User: A proline in a loop marks this site on a MarR-family DNA-binding transcriptional regulator from Pseudonocardiaceae.

Target: MTQTWAESDGADAALAALRAMVLIADSTVERNTEQLTLTQFRALRVVVDRTPVTMGRVARELAMNPSSVTRACDRLAALNLLEKAPNPLNRRETLLAPTGPGRQLVDRVDRDRRRVLAGVLRRLDPPARASAVAAFERFARAVETDESAPHSLLRRAN

Starting minibinder: SARRRRRSRARWAILAVRYDYRERRAAGDGNILRELAREGVAIIRAIAGDDRELLREELRRLRAEVRRLLAQ

Folding the sequences together gives this model.
């Protein structure tokens, strides 16, 4: 008997949690904006979190090809959620920064996600809730030490 | 308005100093901030032209940004 069964069960549990989190992420974006796809929201989030940032950096963080990122940023600019300008110190680069409305949209989605997650945690009794919180903290730390993980999916610890 | 557009361009120059400093500092270029600040000043002066109030305002913002970067 090997640890393979225990590791497989742990991975299955993590996968179930991942599916739940994807549903929460998708639904919170959908109900807070009718104008953006999830990909477009993810690009906006990177710009808000990393501003000022280049289109190239956004592409790398999202593991997307450059043409897809350009189209997403053009759409976001058309909706007045971000602005772009040539870098006057390095003319080969285009810099991106969020507008006030762009920041407000990201904040609105974040607040909604916190509300949903808190509601799920409140369904757990206190010992189970404390255990889940500790596990989330350990998991998030483990992901941060993996240099291959996309930074746009993880928030910096503060 | 032309003045609003010039202010926007100056603000982008200040943002570019922040961005370029972060990229070049990560590459180990420790003396870069003074050079980037000098370039930022030159760009803002060119943008402002003879608008002395815009020049003073945006140079103050650039100096604040440089001070913030030094403190990190």

How do they meet?

Model: The binder's first helix lies against that proline, Pro52, and the neighbouring strands. Both its first and second helices meet the target loop carrying Pro88 and Leu89. All structures and binding effects here are computed, not measured.

User: In the binder's first helix, Ala16 touches target Pro88 and Leu89, while Asp20 touches Leu89 and hydrogen-bonds to Asn87. Is A16L+D20E better, worse or a tie?

Model: Predicted worse. No reliable bound arrangement emerges. Leucine may crowd the target loop, but either mutation could be responsible.

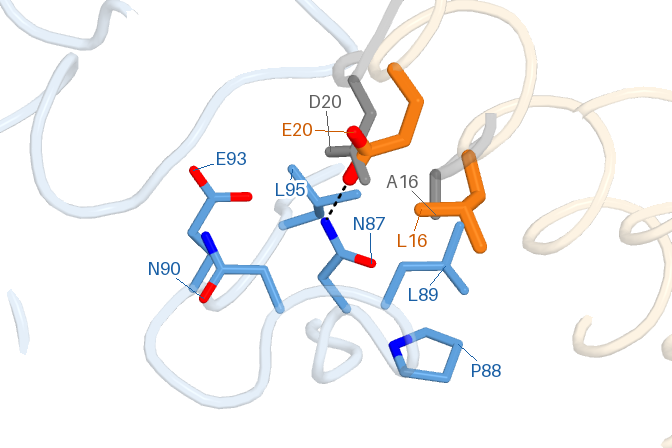
A16L+D20E near target Asn87, Pro88 and Leu89, with old side chains gray, new ones orange and target residues blue. Throughout, dashed lines are the polar contacts of just the one model drawn; the discussion ignores those that don't recur across predictions.

User: Binder Ser8, in the first helix, and terminal Gln72 make no lasting contact. Is S8R+Q72E a gain, a loss or neutral?

Model: Neutral, as modelled. Arg8 grazes target Glu83, Glu72 stays free, and binder Arg22 loses its hydrogen bonds to the target backbone.

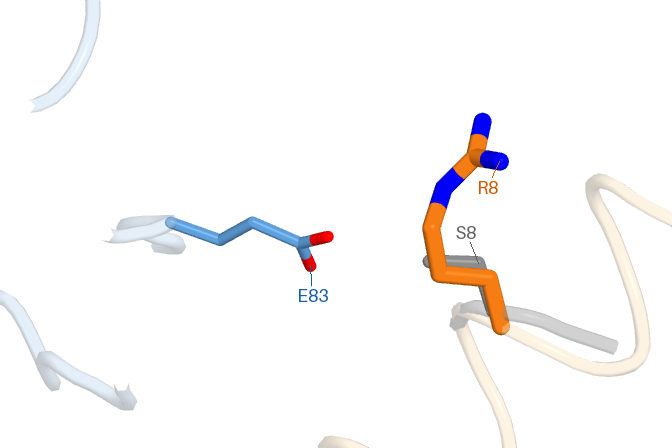
S8R beside target Glu83.

User: On the first helix, Leu15 rests on target Pro52, and Arg22 bonds to the backbone of Arg50 and Pro52. Is L15F+R22A a predicted improvement?

Model: No, roughly equal. Phe15 additionally reaches target Leu95, Leu96 and Ala97, while Ala22 loses contact. Broader packing may offset the missing hydrogen bonds.

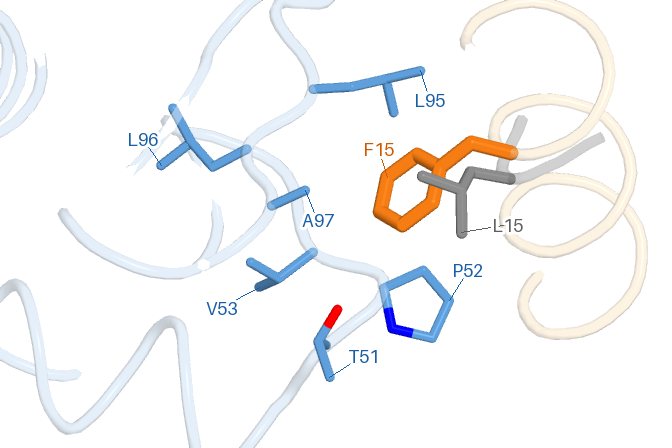
L15F with target Pro52, Leu95, Leu96 and Ala97.

User: Trp12, on the same helix, covers the target strands from Glu83 to Ala85 and Leu95 to Ala97. What is the verdict on W12I+R22V, which also replaces that backbone-binding arginine?

Model: Unfavourable; predicted binding goes down. The binder finds no convincing placement. Since losing Arg22 is tolerated alongside L15F, suspicion falls on isoleucine, which cannot cover tryptophan's area.

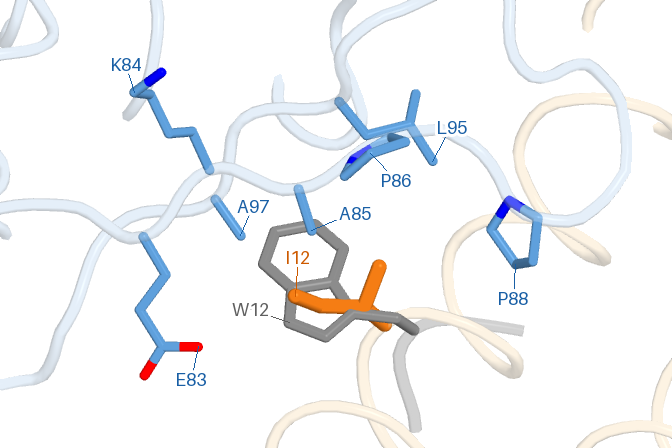
W12I against target Glu83, Ala85, Leu95 and Ala97.

User: Binder Leu15 touches target Pro52, and Glu23, further along, forms a salt bridge with target Arg57. Does L15I+E23Q hold on more tightly?

Model: Seemingly not; its computed grip stays similar. Ile15 keeps Pro52, while the salt bridge and Arg22's hydrogen bonds disappear, suggesting they add little here.

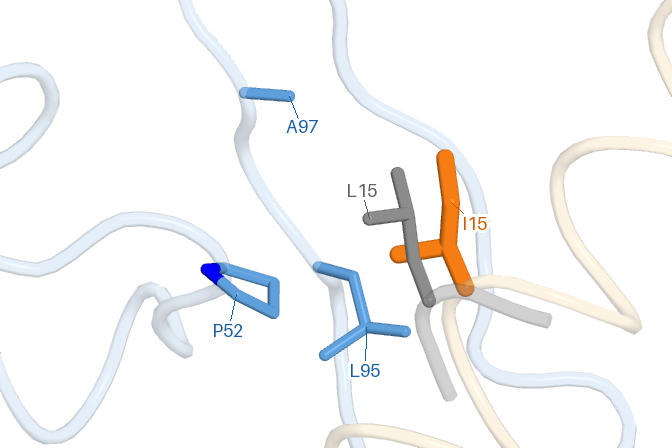
L15I near target Pro52, Leu95 and Ala97.

User: Binder Asp20 meets target Asn87 and Leu89, close to the like-charged Glu93. Ile32, in a binder loop, has no stable partner. Tag D20E+I32R as better, worse or a tie.

Model: Far better in the predictions, making it the best design so far. Glu20 keeps the same partners and Arg32 has none, so the contacts do not explain the gain. The longer glutamate might reach Asn87 more comfortably, but neither mutation is tested alone.

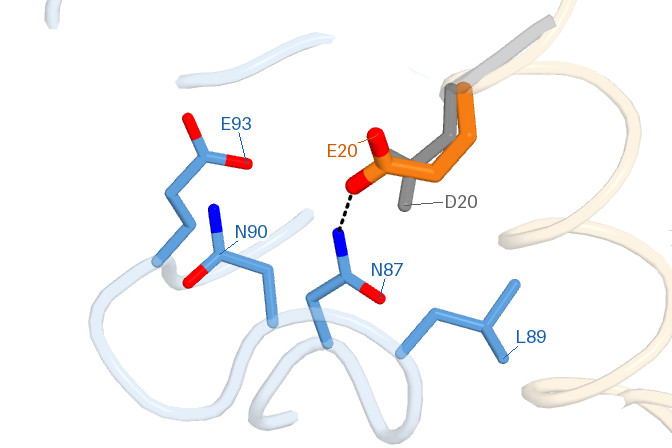
D20E with target Asn87, Leu89 and Glu93.

User: Building on that design, Val17 brushes target Leu89, and Glu39 leans on it from the second helix. How would you label V17F+E39N?

Model: A large predicted loss. Phe17 still only brushes Leu89, and Asn39 lets go. Binder Tyr19 gains target Val53, but Glu20 loses its Asn87 bond and binder Ile43 leaves Pro88 and Leu89. A looser fit around that loop is the likely cost.

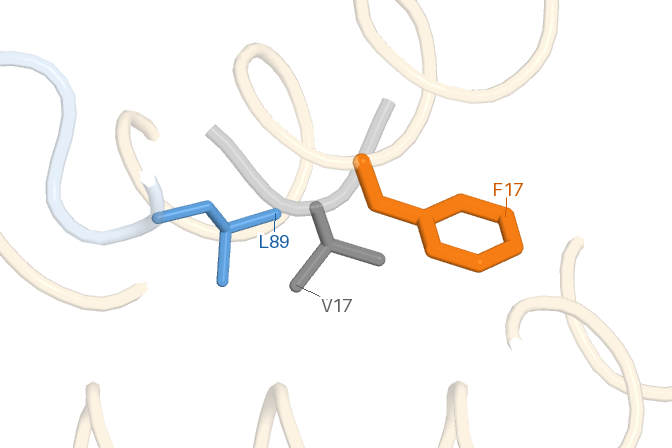
V17F beside target Leu89.

User: Binder Leu15 sits on target Pro52, and second-helix Leu36 skims Leu89. Does L15K+L36K improve on the best design so far?

Model: No, it is predicted roughly equal. Lys15 touches target Pro52 and Ala97, its hydrocarbon stem perhaps standing in for leucine. Lys36 makes no lasting contact, and Glu23's salt bridge goes.

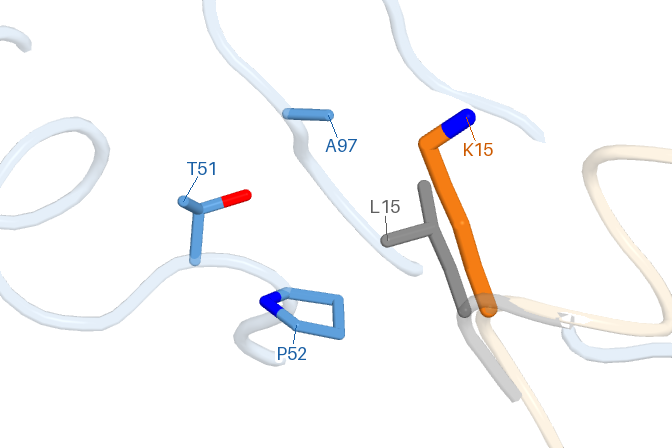
L15K with target Thr51, Pro52 and Ala97.

User: Binder Trp12 spans the strands, while first-helix Arg18 touches target Pro52 and now bonds to Thr51's backbone. Your verdict on W12Y+R18L?

Model: Strongly unfavourable; computed binding falls. Tyr12 retains only target Ala85 and Leu18 disengages, although binder Tyr19 picks up Glu93. Both the smaller ring and the lost arginine contacts may contribute.

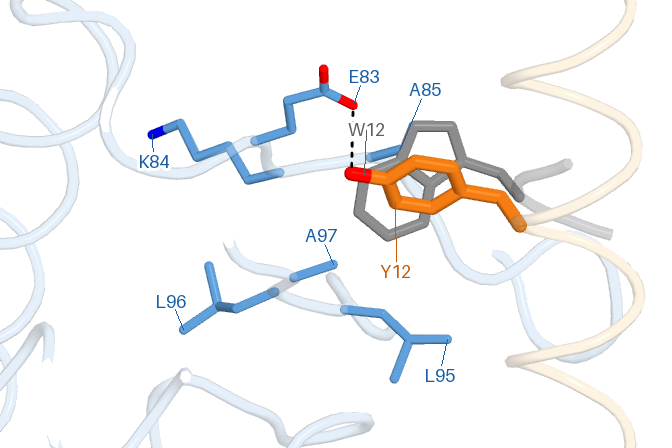
W12Y against target Glu83 to Ala85 and Leu95 to Ala97.

User: With binder Trp12 on the strands and Glu39 on target Leu89, does W12L+E39F grip more tightly?

Model: Seemingly not; its predicted grip loosens greatly. No dependable complex forms. Leucine is probably too small to replace the indole ring, though Phe39 may also interfere.

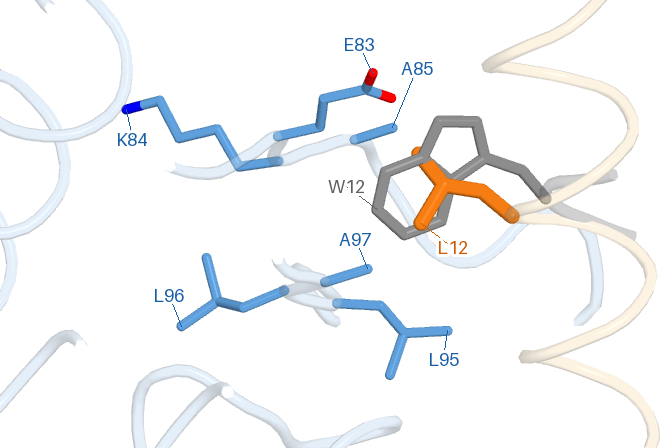
W12L near target Glu83, Ala85 and Leu95.

User: Neither Arg6 nor Ser8, early in the binder's first helix, steadily touches the target. Is R6A+S8R better, worse or tied?

Model: Predicted better, so both mutations join D20E+I32R in the best design so far. Ala6 stays free, Arg8 grazes target Glu83, and Glu23's salt bridge is lost. Charge attraction or alanine's preference for helices might help, but S8R+Q72E is neutral, and the contacts leave the cause unclear.

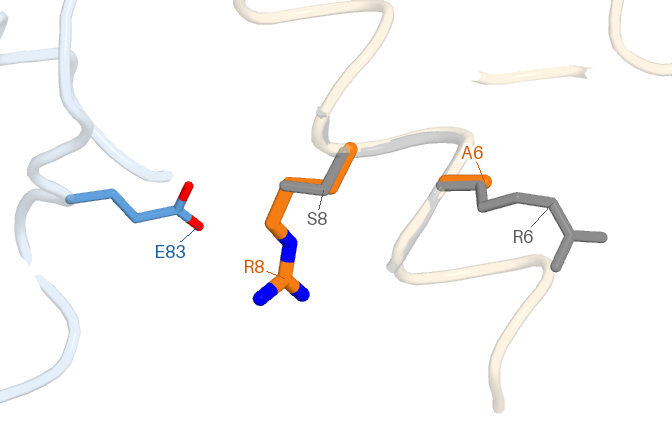
R6A+S8R with target Glu83.

User: Binder Ala16 nestles against target Pro88 and Leu89, and Arg22 now bonds to the backbone of Arg50, Thr51 and Pro52. Is A16L+R22N a gain, a loss or neutral?

Model: A large computed loss. As in the earlier A16L variant, no trustworthy arrangement appears, which suggests there is little room at position 16.

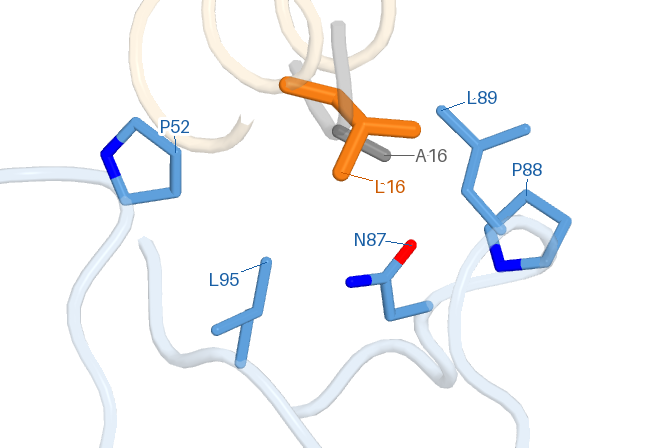
A16L near target Asn87, Pro88 and Leu89.

User: First-helix Ala13 just reaches target Pro88, and Arg22 holds that same backbone stretch. Is A13W+R22Q expected to be an improvement?

Model: No, a long step backward in predicted binding. Trp13 lies on target Pro88 and Leu89, but Gln22 detaches, and binder Arg18 and Glu20 lose their hydrogen bonds. The added bulk may displace the helix.

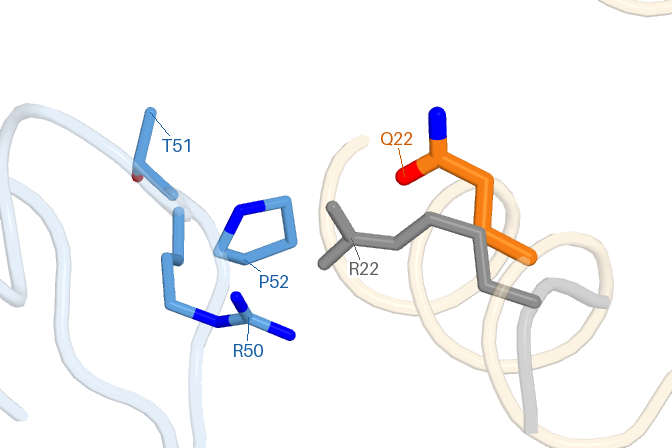
R22Q beside target Arg50, Thr51 and Pro52.

User: Binder Ala16 meets target Pro88 and Leu89, while Arg18 meets Thr51 and Pro52. What verdict does A16S+R18L get?

Model: Unfavourable; modelled binding declines. Ser16 keeps its packing and adds a hydrogen bond to target Asn87. Leu18 keeps Pro52 but cannot bond to Thr51, and binder Ile43 leaves Pro88. The new bond apparently fails to repay those losses or the cost of burying a hydroxyl.

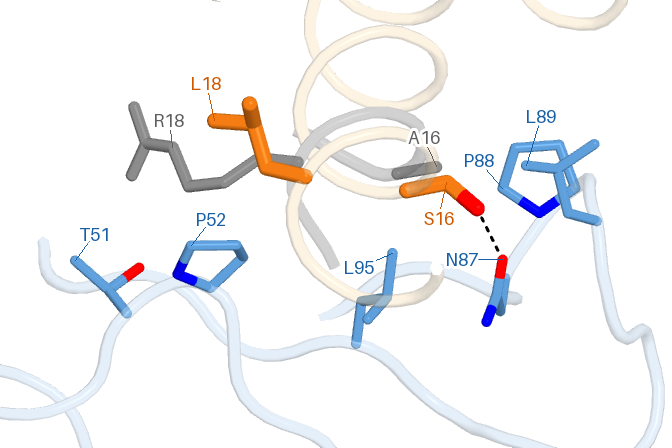
A16S+R18L with target Thr51, Pro52, Asn87 and Pro88.

User: Binder Leu15 contacts target Pro52, and Leu36 lightly touches Leu89. Does L15H+L36Y hold more firmly?

Model: Seemingly not; its predicted hold is much weaker. His15 stays on Pro52, Tyr36 finds no partner, and Arg18 loses its Thr51 bond, though Glu23's salt bridge returns. Histidine's polar ring may suit this patch less than the hydrocarbon offered by isoleucine, phenylalanine or lysine, but Tyr36 could also matter.

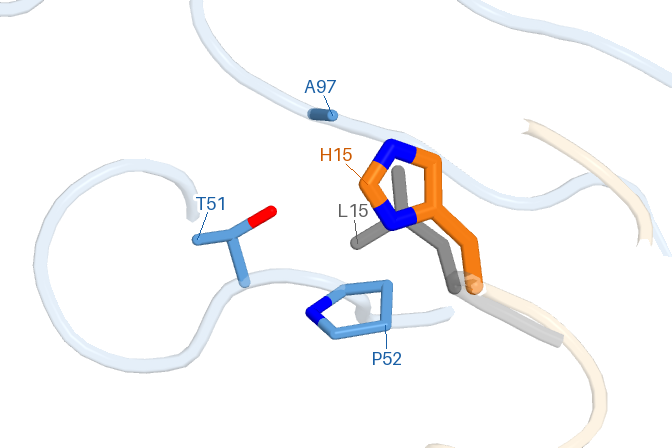
L15H near target Thr51, Pro52 and Ala97.

User: Binder Trp12 covers the strands, and second-helix Ile43 presses on target Pro88 and Leu89. Which tag fits W12Y+I43R?

Model: Far worse, as computed. The binder has no reliable placement. Tyrosine probably covers too little, while arginine brings charge to a nonpolar contact.

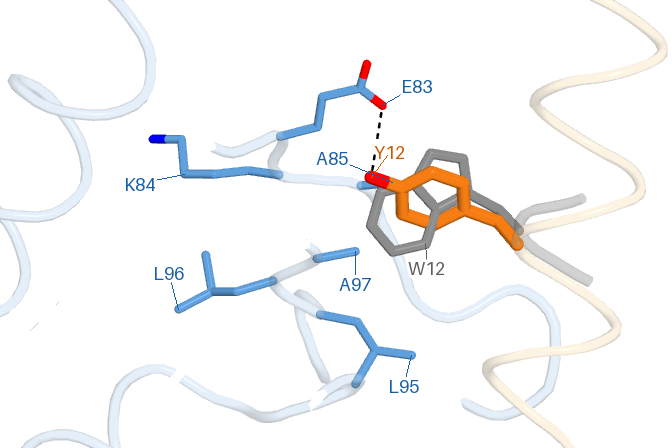
W12Y beside target Lys84, Ala85 and Leu95.

User: Along the helix from strand-covering Trp12, binder Tyr19 touches target Pro52, Thr54, Glu93 and Leu95. Label W12F+Y19F as gain, loss or neutral.

Model: A predicted loss. Phe19 keeps those partners and binder Val17 settles onto Leu89, but Phe12 reaches only target Ala85 and Leu95. Reduced strand coverage is the likeliest explanation.

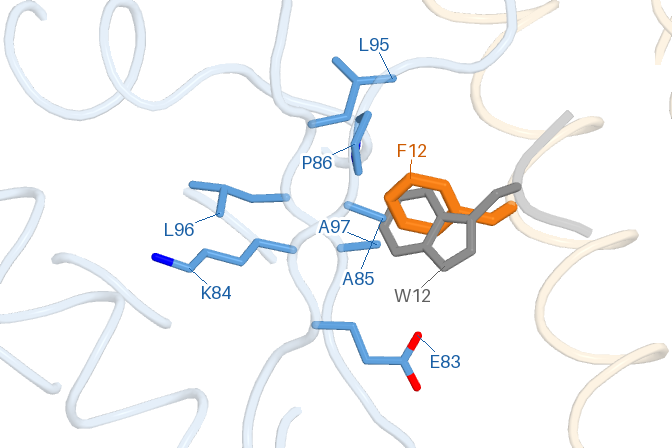
W12F against target Glu83, Ala85, Leu95 and Ala97.

User: Which design is best overall?

Model: The one carrying R6A+S8R+D20E+I32R. It is predicted to bind far better than the start, with a confidently modelled interface.

Final sequence: SARRRARRRARWAILAVRYEYRERRAAGDGNRLRELAREGVAIIRAIAGDDRELLREELRRLRAEVRRLLAQ

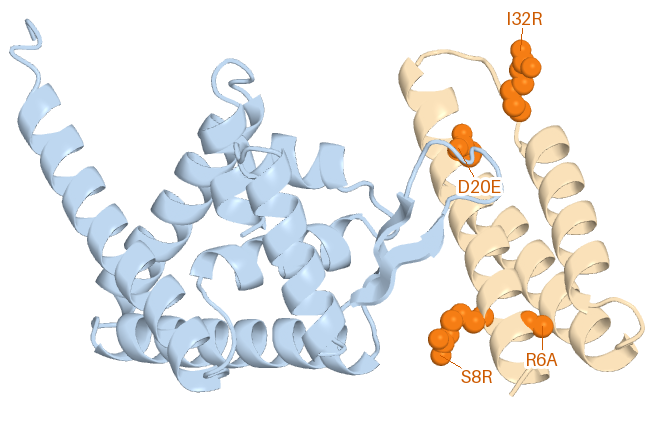
The final complex, with the target pale blue, the binder pale orange and side chains that differ from the start as orange spheres.

User: What does this target want from a binder?

Model: The predictions favour tryptophan at binder position 12, spread across the target strands. Every variant with a smaller residue there fares worse, although each carries a second mutation. Around target Pro52, they favour hydrocarbon surface at 15, an aromatic ring at 19 and an arginine at 18 that bonds to the backbone. Binder Arg22 also bonds there, but its bonds, like Glu23's salt bridge, can sometimes go without penalty.

At the target's Asn87 to Leu89 loop, they favour a small alanine at binder position 16, a hydrogen-bonding glutamate at 20, and packing from Glu39 and nonpolar Ile43. Binder Ala6, Arg8 and Arg32 accompany predicted gains without a clear interface role. Shrinking position 12, adding bulk at 13 or 16, and disturbing the second helix's contact with the loop all look best avoided.